Mutating a nanobody against a Candidatus Magasanikbacteria endonuclease

Target endonuclease: MRGYLYLIRSYNCKRPYLGSCFDVEKRIKEHNCGKNKSTKGKGPWLLDKCWVFDDIVKARKAEYTIKKMKIKLSAEFIEKLVERPE

Starting nanobody, numbered sequentially along the chain: QVQLQESGGGSVQAGGSLKLSCAASGRNFRINSMGWFRQAPGQDREFVATILRSGRTFYADSVKGRFTISRDNAKNTGYLQMNSLKPEDTAVYYCAAIVSYEDDPGDKNLYWGQGTQVTVSS

Modelled complex:
């Protein structure tokens, strides 16, 4: 059961959003329809990159670990940490 | 520094087709992803489609099966083929891109085009 880590960006928000999910298409729609508390009202959001994991637990652990580093998020920096881009 | 220019909009009858193009220009950049959004009068911009550098695509449910996003990395150009158009597809269509700069790796931005009108008549 695959999981995904994804990075999205918006013109209306300088800070990108990092998340994890089972279904990237559905999650992008939710962000752009205002169904996520952290991104509501800050759209529209465009997918920068996503990374596939063997399961969702690994994707959520990666999300948590990267968010705790308190670093500037970029697709290139995240790719170096996870090494499995989609 | 990157500029996006849409083209290919216009008026068609319901059931018709249009192909939009989005040409990116600038110096020393690479496109990570490109996407299309649309805005009907009195509405917020709505996500339509995204294509990653790898070629992987994502679509809004309302256009899946009718619209196809593609890109030509050598030309820094993205495309949106719109088939089986409906009056509900009437909107200004905006191209968007996320780019990486070789000489400024810390400055990533989403750039927007000026928009191109698509009008679908009953």
């Amino acid at each position: 059961m695959r999981g995904y880590l994804y990075l999205i960006r918006s013109y209306n928000c300088k800070r990108p959003y990092l998340g994890s999910c089972f279904d990237v298409e559905k999650r992008i729609k939710e962000h752009n329809c205002g169904k996520n508390k952290s991104t509501k009202g800050k759209g529209p959001w465009l997918l920068d990159k996503c990374w596939v994991f063997d399961d969702i637990v690994k994707a959520r652990k990666a999300e948590y670990t990267i968010k705790k580093m308190k670093i500037k998020l970029s697709a290139e920096f995240i790719e170096k940490l996870v090494e499995r881009p989609e | 520094q990157v500029q996006l220019q849409e083209s290919g909009g216009g008026s068609v009858q319901a059931g018709g087709s249009l192909k939009l193009s989005c040409a990116a220009s600038g110096r020393n950049f690479r496109i990570n992803s490109m996407g299309w959004f649309r805005q009907a009068p009195g509405q917020d911009r709505e996500f339509v489609a995204t294509i990653l550098r790898s070629g992987r695509t994502f679509y809004a449910d309302s256009v899946k099966g009718r619209f196809t996003i593609s890109r030509d990395n050598a030309k820094n150009t993205g495309y949106l083929q719109m088939n089986s158009l409906k009056p509900e597809d009437t909107a200004v269509y905006y191209c968007a891109a996320i780019v990486s700069y070789e000489d400024d790796p810390g400055d990533k931005n989403l750039y927007w085009g000026q928009g191109t009108q698509v009008t679908v008549s009953s």

All structures and effects on binding here are computed estimates, untested by experiment.

Estimate whether the nanobody mutations S54->R, R56->K and I98->V improve, impair or maintain binding. Result: They likely impair it. In the parent sequence, CDR2's R56 forms a salt bridge with target E86, S54 grazes that glutamate, and CDR3's I98 packs against target R9, L46 and D48. Valine may fill that space less well, but the variant has no reliable pose to confirm this.

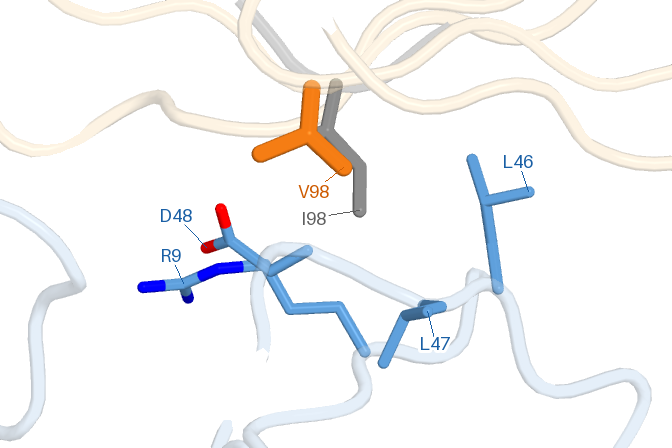
I98->V beside target R9, L46, L47 and D48, with the old side chain gray, the new orange and target residues blue. These views use one predicted model apiece and draw its polar contacts as dashes; the text goes by what most predictions agree on, which may be fewer bonds.

State whether F58->Y with G106->D is favourable or unfavourable for binding. Result: Strongly unfavourable, by prediction. CDR2's F58 lies against target V24, E25, I28 and L47, while CDR3's G106 makes a backbone hydrogen bond to target K72. Losing glycine's flexibility could disturb the loop, though the variant's placement is too uncertain to blame either mutation.

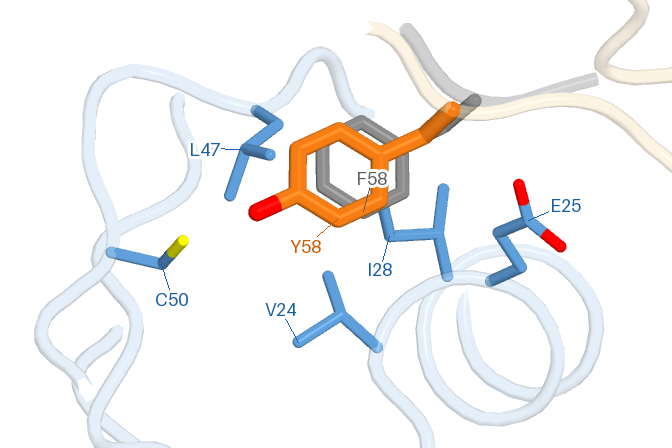
F58->Y beside target V24, E25, I28 and L47.

Do V99->T and K108->Y, both in CDR3, weaken the interaction? Result: Yes, the predicted weakening is large. V99 has no steady contact, but K108 rests on target R9 and pairs with target E76. No dependable complex emerges, plausibly because tyrosine cannot supply that salt bridge.

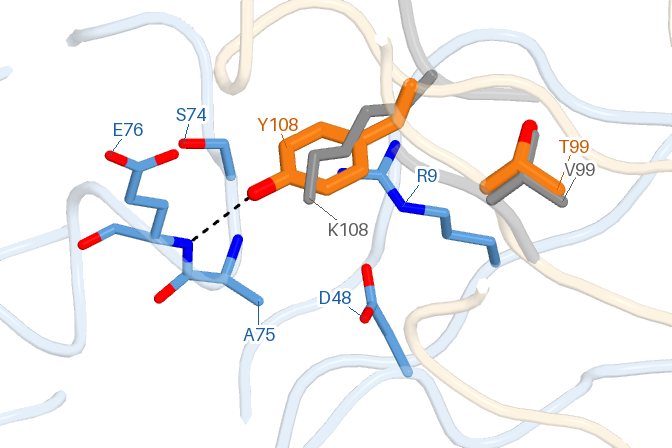
K108->Y and V99->T with target R9, D48 and E76.

Would L52->W with D107->W strengthen the binder's grip? Result: No, the modelled grip is far weaker, and the pose uncertain. L52 in CDR2 sits against target L47 and K49; D107 in CDR3 only brushes target K72. Either bulky ring might crowd the interface.

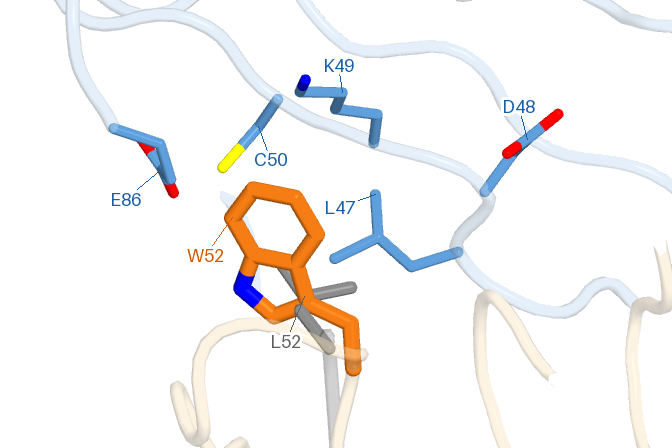
L52->W beside target L47, D48 and K49.

Tell me plainly whether Y59->W with S100->T helps or harms binding. Result: Neither, really, as predicted. CDR2 position 59 bonds to target E25 through its backbone, so the bond survives the swap. In CDR3, T100 packs on target E76 instead of hydrogen bonding to it. Binder L110 gains contact with target Y11, while binder K108 loses target R9 and E76 and binder R45 loses target P44. The parent sequence stays unchanged.

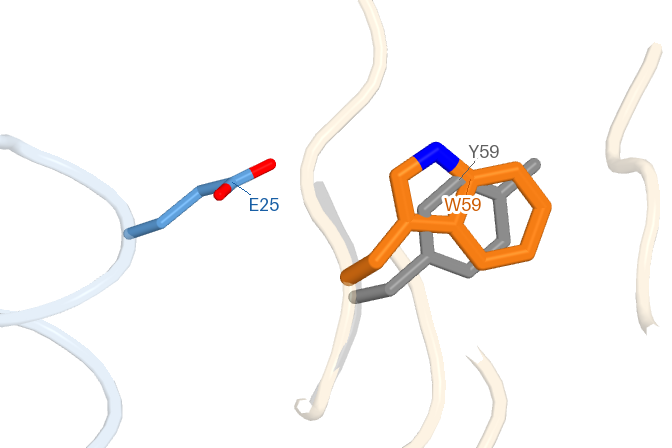
Y59->W beside target E25.

Do F58->Y, Y59->W and K108->R make this a better binder? Result: Yes, in the model, and this variant becomes the parent sequence. Positions 58 and 59 keep their contacts. R108 retains the salt bridge to target E76, adds one to target D48 and packs on target A75. Arginine's broad charged tip may serve both acids well enough to offset the like charge of target R9, although no mutation is isolated here. Binder N32 loses its bond to target D48, and binder R56 leaves target E86.

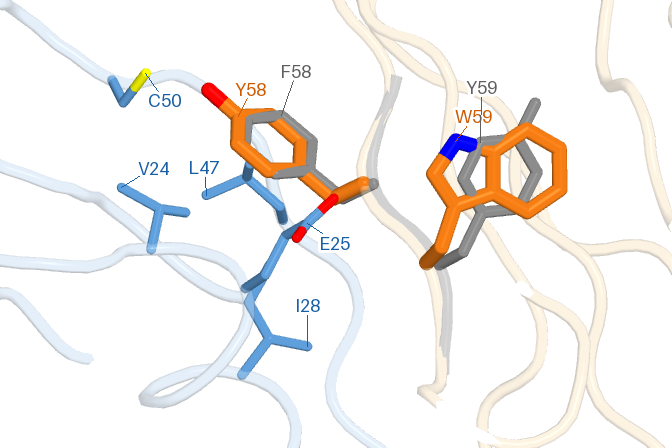
F58->Y and Y59->W with target V24, E25, I28 and L47.

Estimate whether T50->I with G106->N improves, impairs or maintains binding. Result: It likely impairs it severely. CDR2's T50 now only skims target L46 and L47, and G106 skims target S74 and E76. These light contacts do not explain why the variant lacks a credible pose.

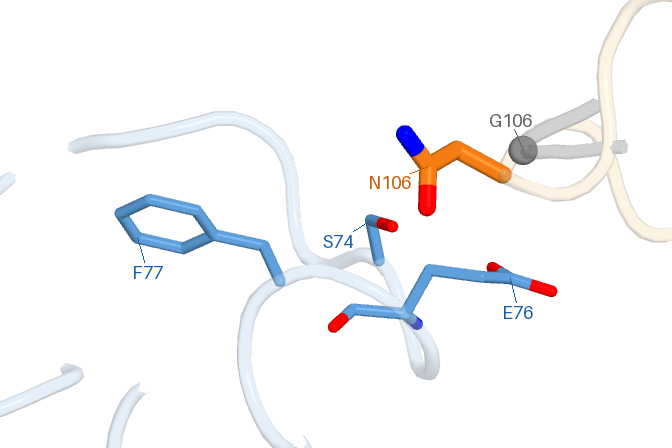
G106->N, laid onto the parent sequence's pose, near target S74, E76 and F77.

State whether S33->G with L52->P is favourable or unfavourable. Result: Predicted to be very unfavourable, with no settled pose. CDR1's S33 hydrogen bonds to the backbone of target L47, and binder L52 packs on the same residue. Glycine removes the hydroxyl and proline may distort CDR2, endangering both holds.

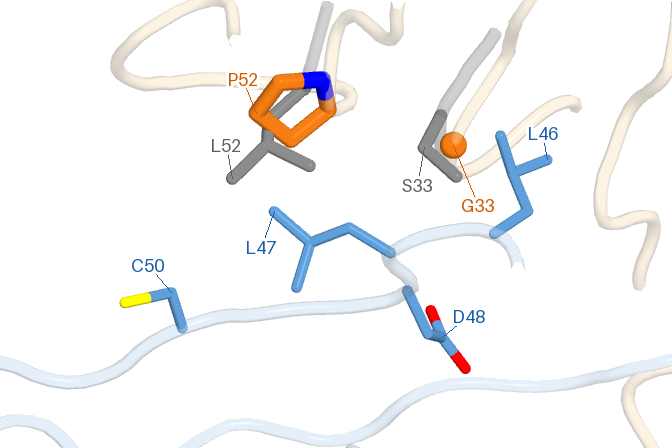
S33->G and L52->P near target L46, L47 and D48.

Do R56->S and G106->L weaken the interaction? Result: Yes, sharply, according to the model. At this stage binder R56 only grazes target Y4 and C50. Leucine at 106 may suit the polar target S74 and E76 poorly, but without a trustworthy pose the cause stays open.

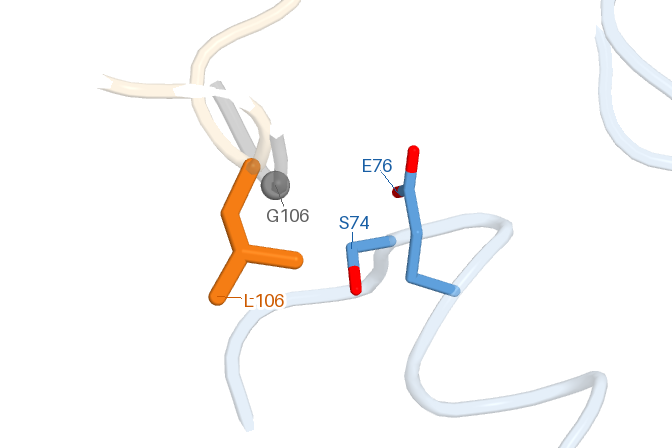
G106->L beside target S74 and E76.

Would L52->M with Y58->D strengthen the grip? Result: No, it is expected to weaken greatly, and the binder cannot be placed reliably. Binder L52 touches target L47, and Y58 covers the largely hydrophobic patch of target V24, I28 and L47. Aspartate would remove that cover and bring negative charge near target E25.

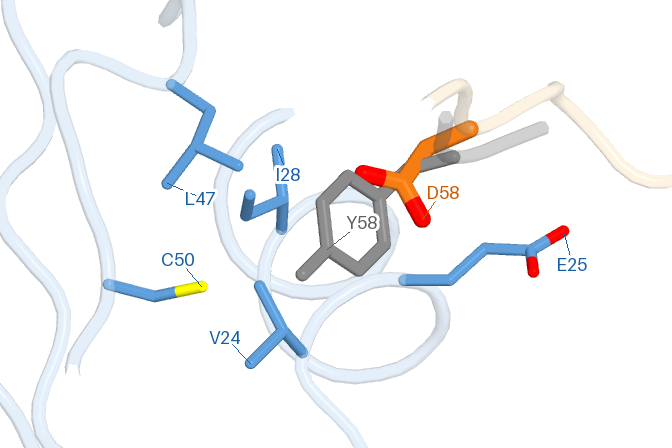
Y58->D beside target V24, E25, I28 and L47.

Tell me plainly whether G35->S with L52->R helps or harms binding. Result: It harms predicted binding badly. CDR1's G35 lies just within reach of target L46, perhaps leaving little room for a side chain, and arginine at 52 would put charge against the nonpolar target L47. No firm pose distinguishes these explanations.

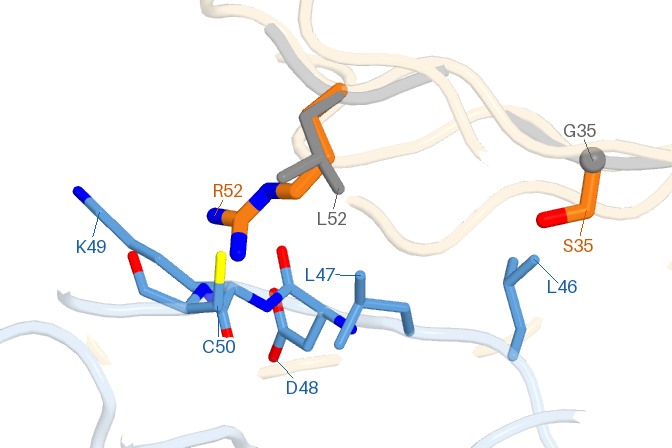
L52->R and G35->S, laid onto the parent sequence's pose, near target L46, L47 and K49.

Does L52->M with Y58->F make this a better binder? Result: No, a worse one by prediction. M52 keeps target L47 and adds target D48, while F58 keeps target V24, E25 and L47 but loses I28. This variant differs from the much poorer M52/D58 variant only at 58, which suggests that a ring suits that position better than an acid.

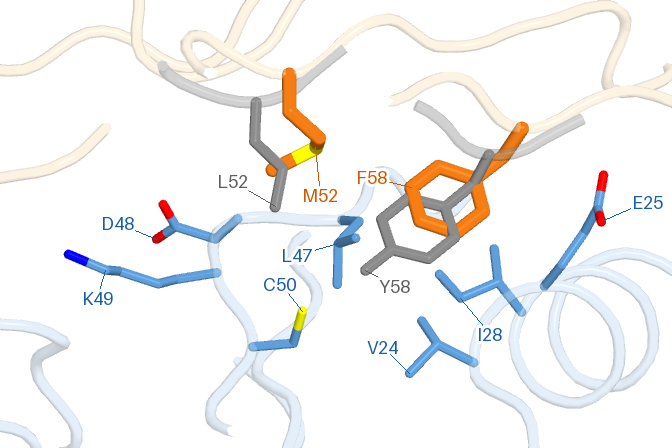
Y58->F and L52->M with target V24, E25, I28, L47 and D48.

Estimate whether Y101->R with G106->D improves, impairs or maintains binding. Result: It likely improves it, and both CDR3 mutations enter the parent sequence. Position 101 has no steady contact before or after. Where glycine made only glancing contact, D106 hydrogen bonds to target S74 and the backbone of target E76, and binder P105 now packs on E76 too. These bonds may outweigh repulsion between the two acids. G106->D fared badly earlier, so its value seems to depend on its companions, perhaps R101 or R108.

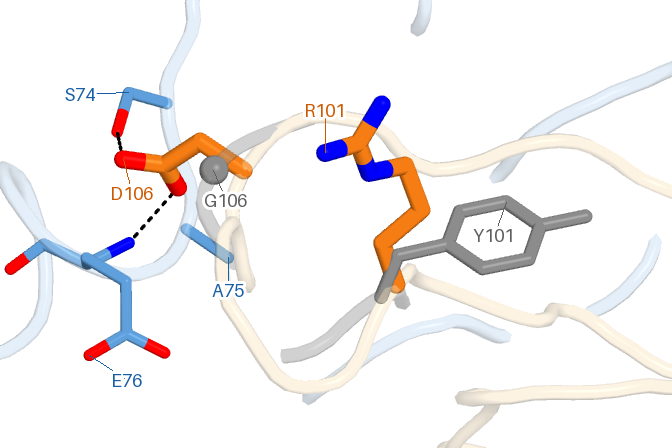
G106->D and Y101->R with target S74, A75 and E76.

State whether G35->E with R108->E is favourable or unfavourable. Result: Highly unfavourable in the prediction, with no convincing pose. Glutamate at 108 would turn salt bridges with target D48 and E76 into repulsion, while glutamate at 35 would bring bulk and charge toward target L46.

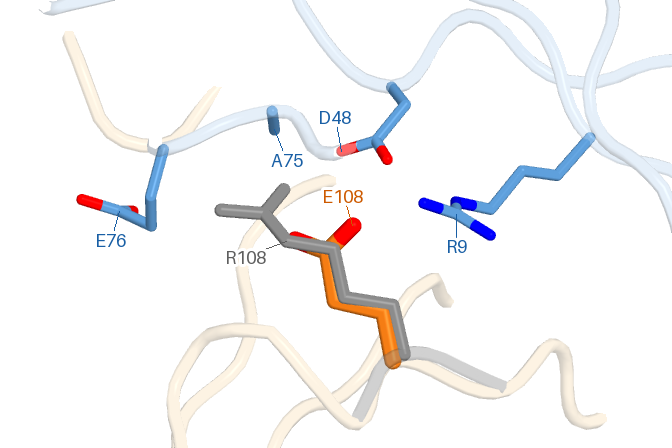
R108->E, laid onto the parent sequence's pose, near target R9, D48, A75 and E76.

Do N32->D, R56->Y and D106->E weaken the interaction? Result: Yes, the computed loss is large and the pose doubtful. Each has a possible cost. Aspartate at CDR1 position 32 puts an acid near target D48, tyrosine removes the salt bridge that binder R56 has regained with target E86, and the longer E106 may overshoot the bonds to target S74 and E76.

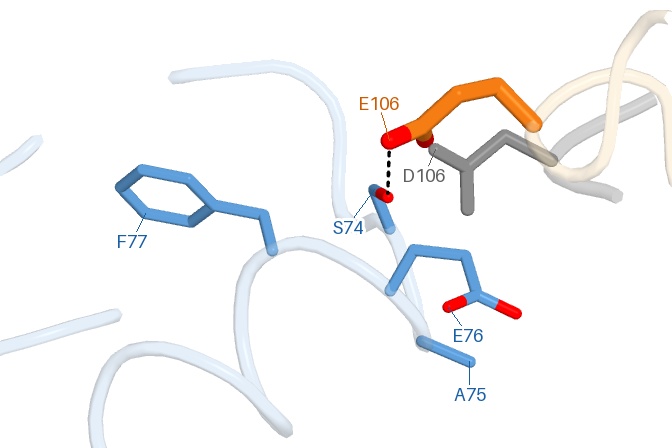
D106->E beside target S74, A75 and E76.

Would S54->D with W59->Y strengthen the grip? Result: Yes, predicted binding strengthens, and this becomes the parent sequence. S54 grazed target E86, whereas D54 has no steady contact; the restored Y59 keeps the backbone bond to target E25. The new contacts come from binder R56, which packs on target C50 and hydrogen bonds to its backbone. D54 may reposition that arginine, but neither mutation is tested alone.

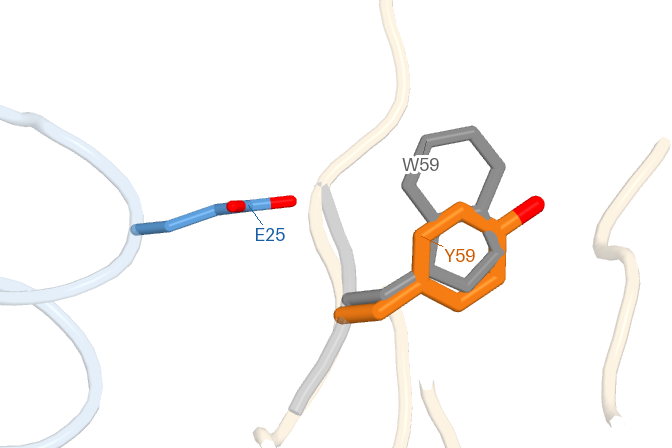
W59->Y beside target E25.

Tell me plainly whether S33->K with Y58->N helps or harms binding. Result: It is predicted to do great harm, leaving no dependable pose. Lysine is probably too long to reproduce serine's bond to the backbone of target L47, and asparagine too small and polar to cover target V24, I28 and L47.

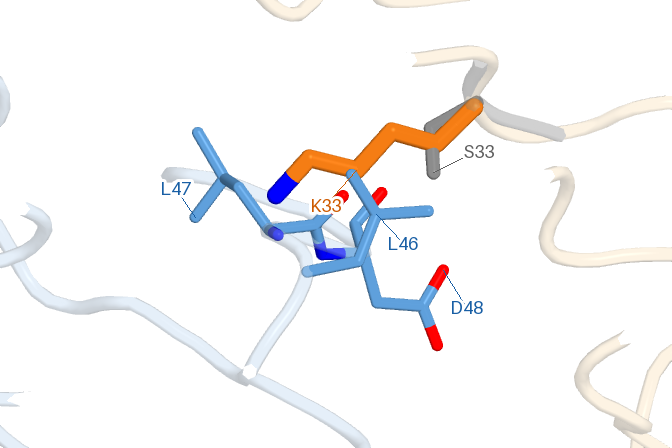
S33->K, laid onto the parent sequence's pose, near target L46, L47 and D48.

The best design carries S54->D, F58->Y, Y101->R, G106->D and K108->R. It has a confidently modelled interface and is predicted to bind far better than the start.

Its sequence: QVQLQESGGGSVQAGGSLKLSCAASGRNFRINSMGWFRQAPGQDREFVATILRDGRTYYADSVKGRFTISRDNAKNTGYLQMNSLKPEDTAVYYCAAIVSREDDPDDRNLYWGQGTQVTVSS

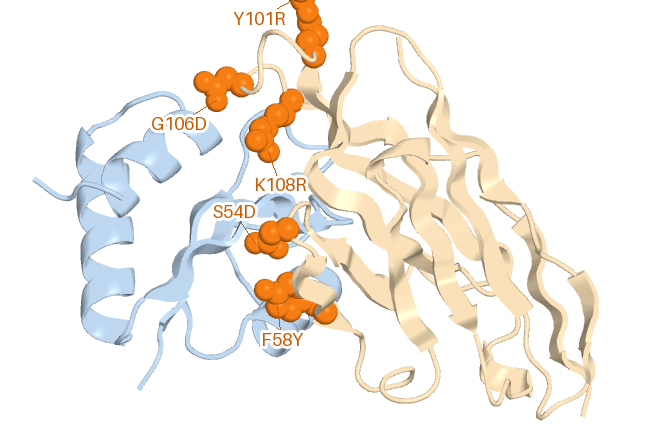
The final complex, with the target pale blue, the binder pale orange and the changed side chains as orange spheres.

The predictions favor a binder that covers the target's hydrophobic surface: an aromatic at 58 over target V24, I28 and L47, leucine at 52 on target L47, and I98 and L110 on target L46. Framework F37, R45 and W112 pack on target P44, and framework F47 on target I28. Polar contacts complete the fit, with binder S33 and R56 bonding to the backbone of target L47 and C50, and framework D61 and K64 pairing with target K29 and E25. In CDR3, the models favor arginine at 108 facing target D48 and, in that setting, aspartate at 106 beside target S74 and E76. Position 59 accepts either tyrosine or tryptophan.

Although mutations were always tested in combination, the predictions argue against small polar residues at 58, losing the positive charge at 108, replacing S33, L52 or R56, enlarging G35, and putting asparagine, leucine or glutamate at 106.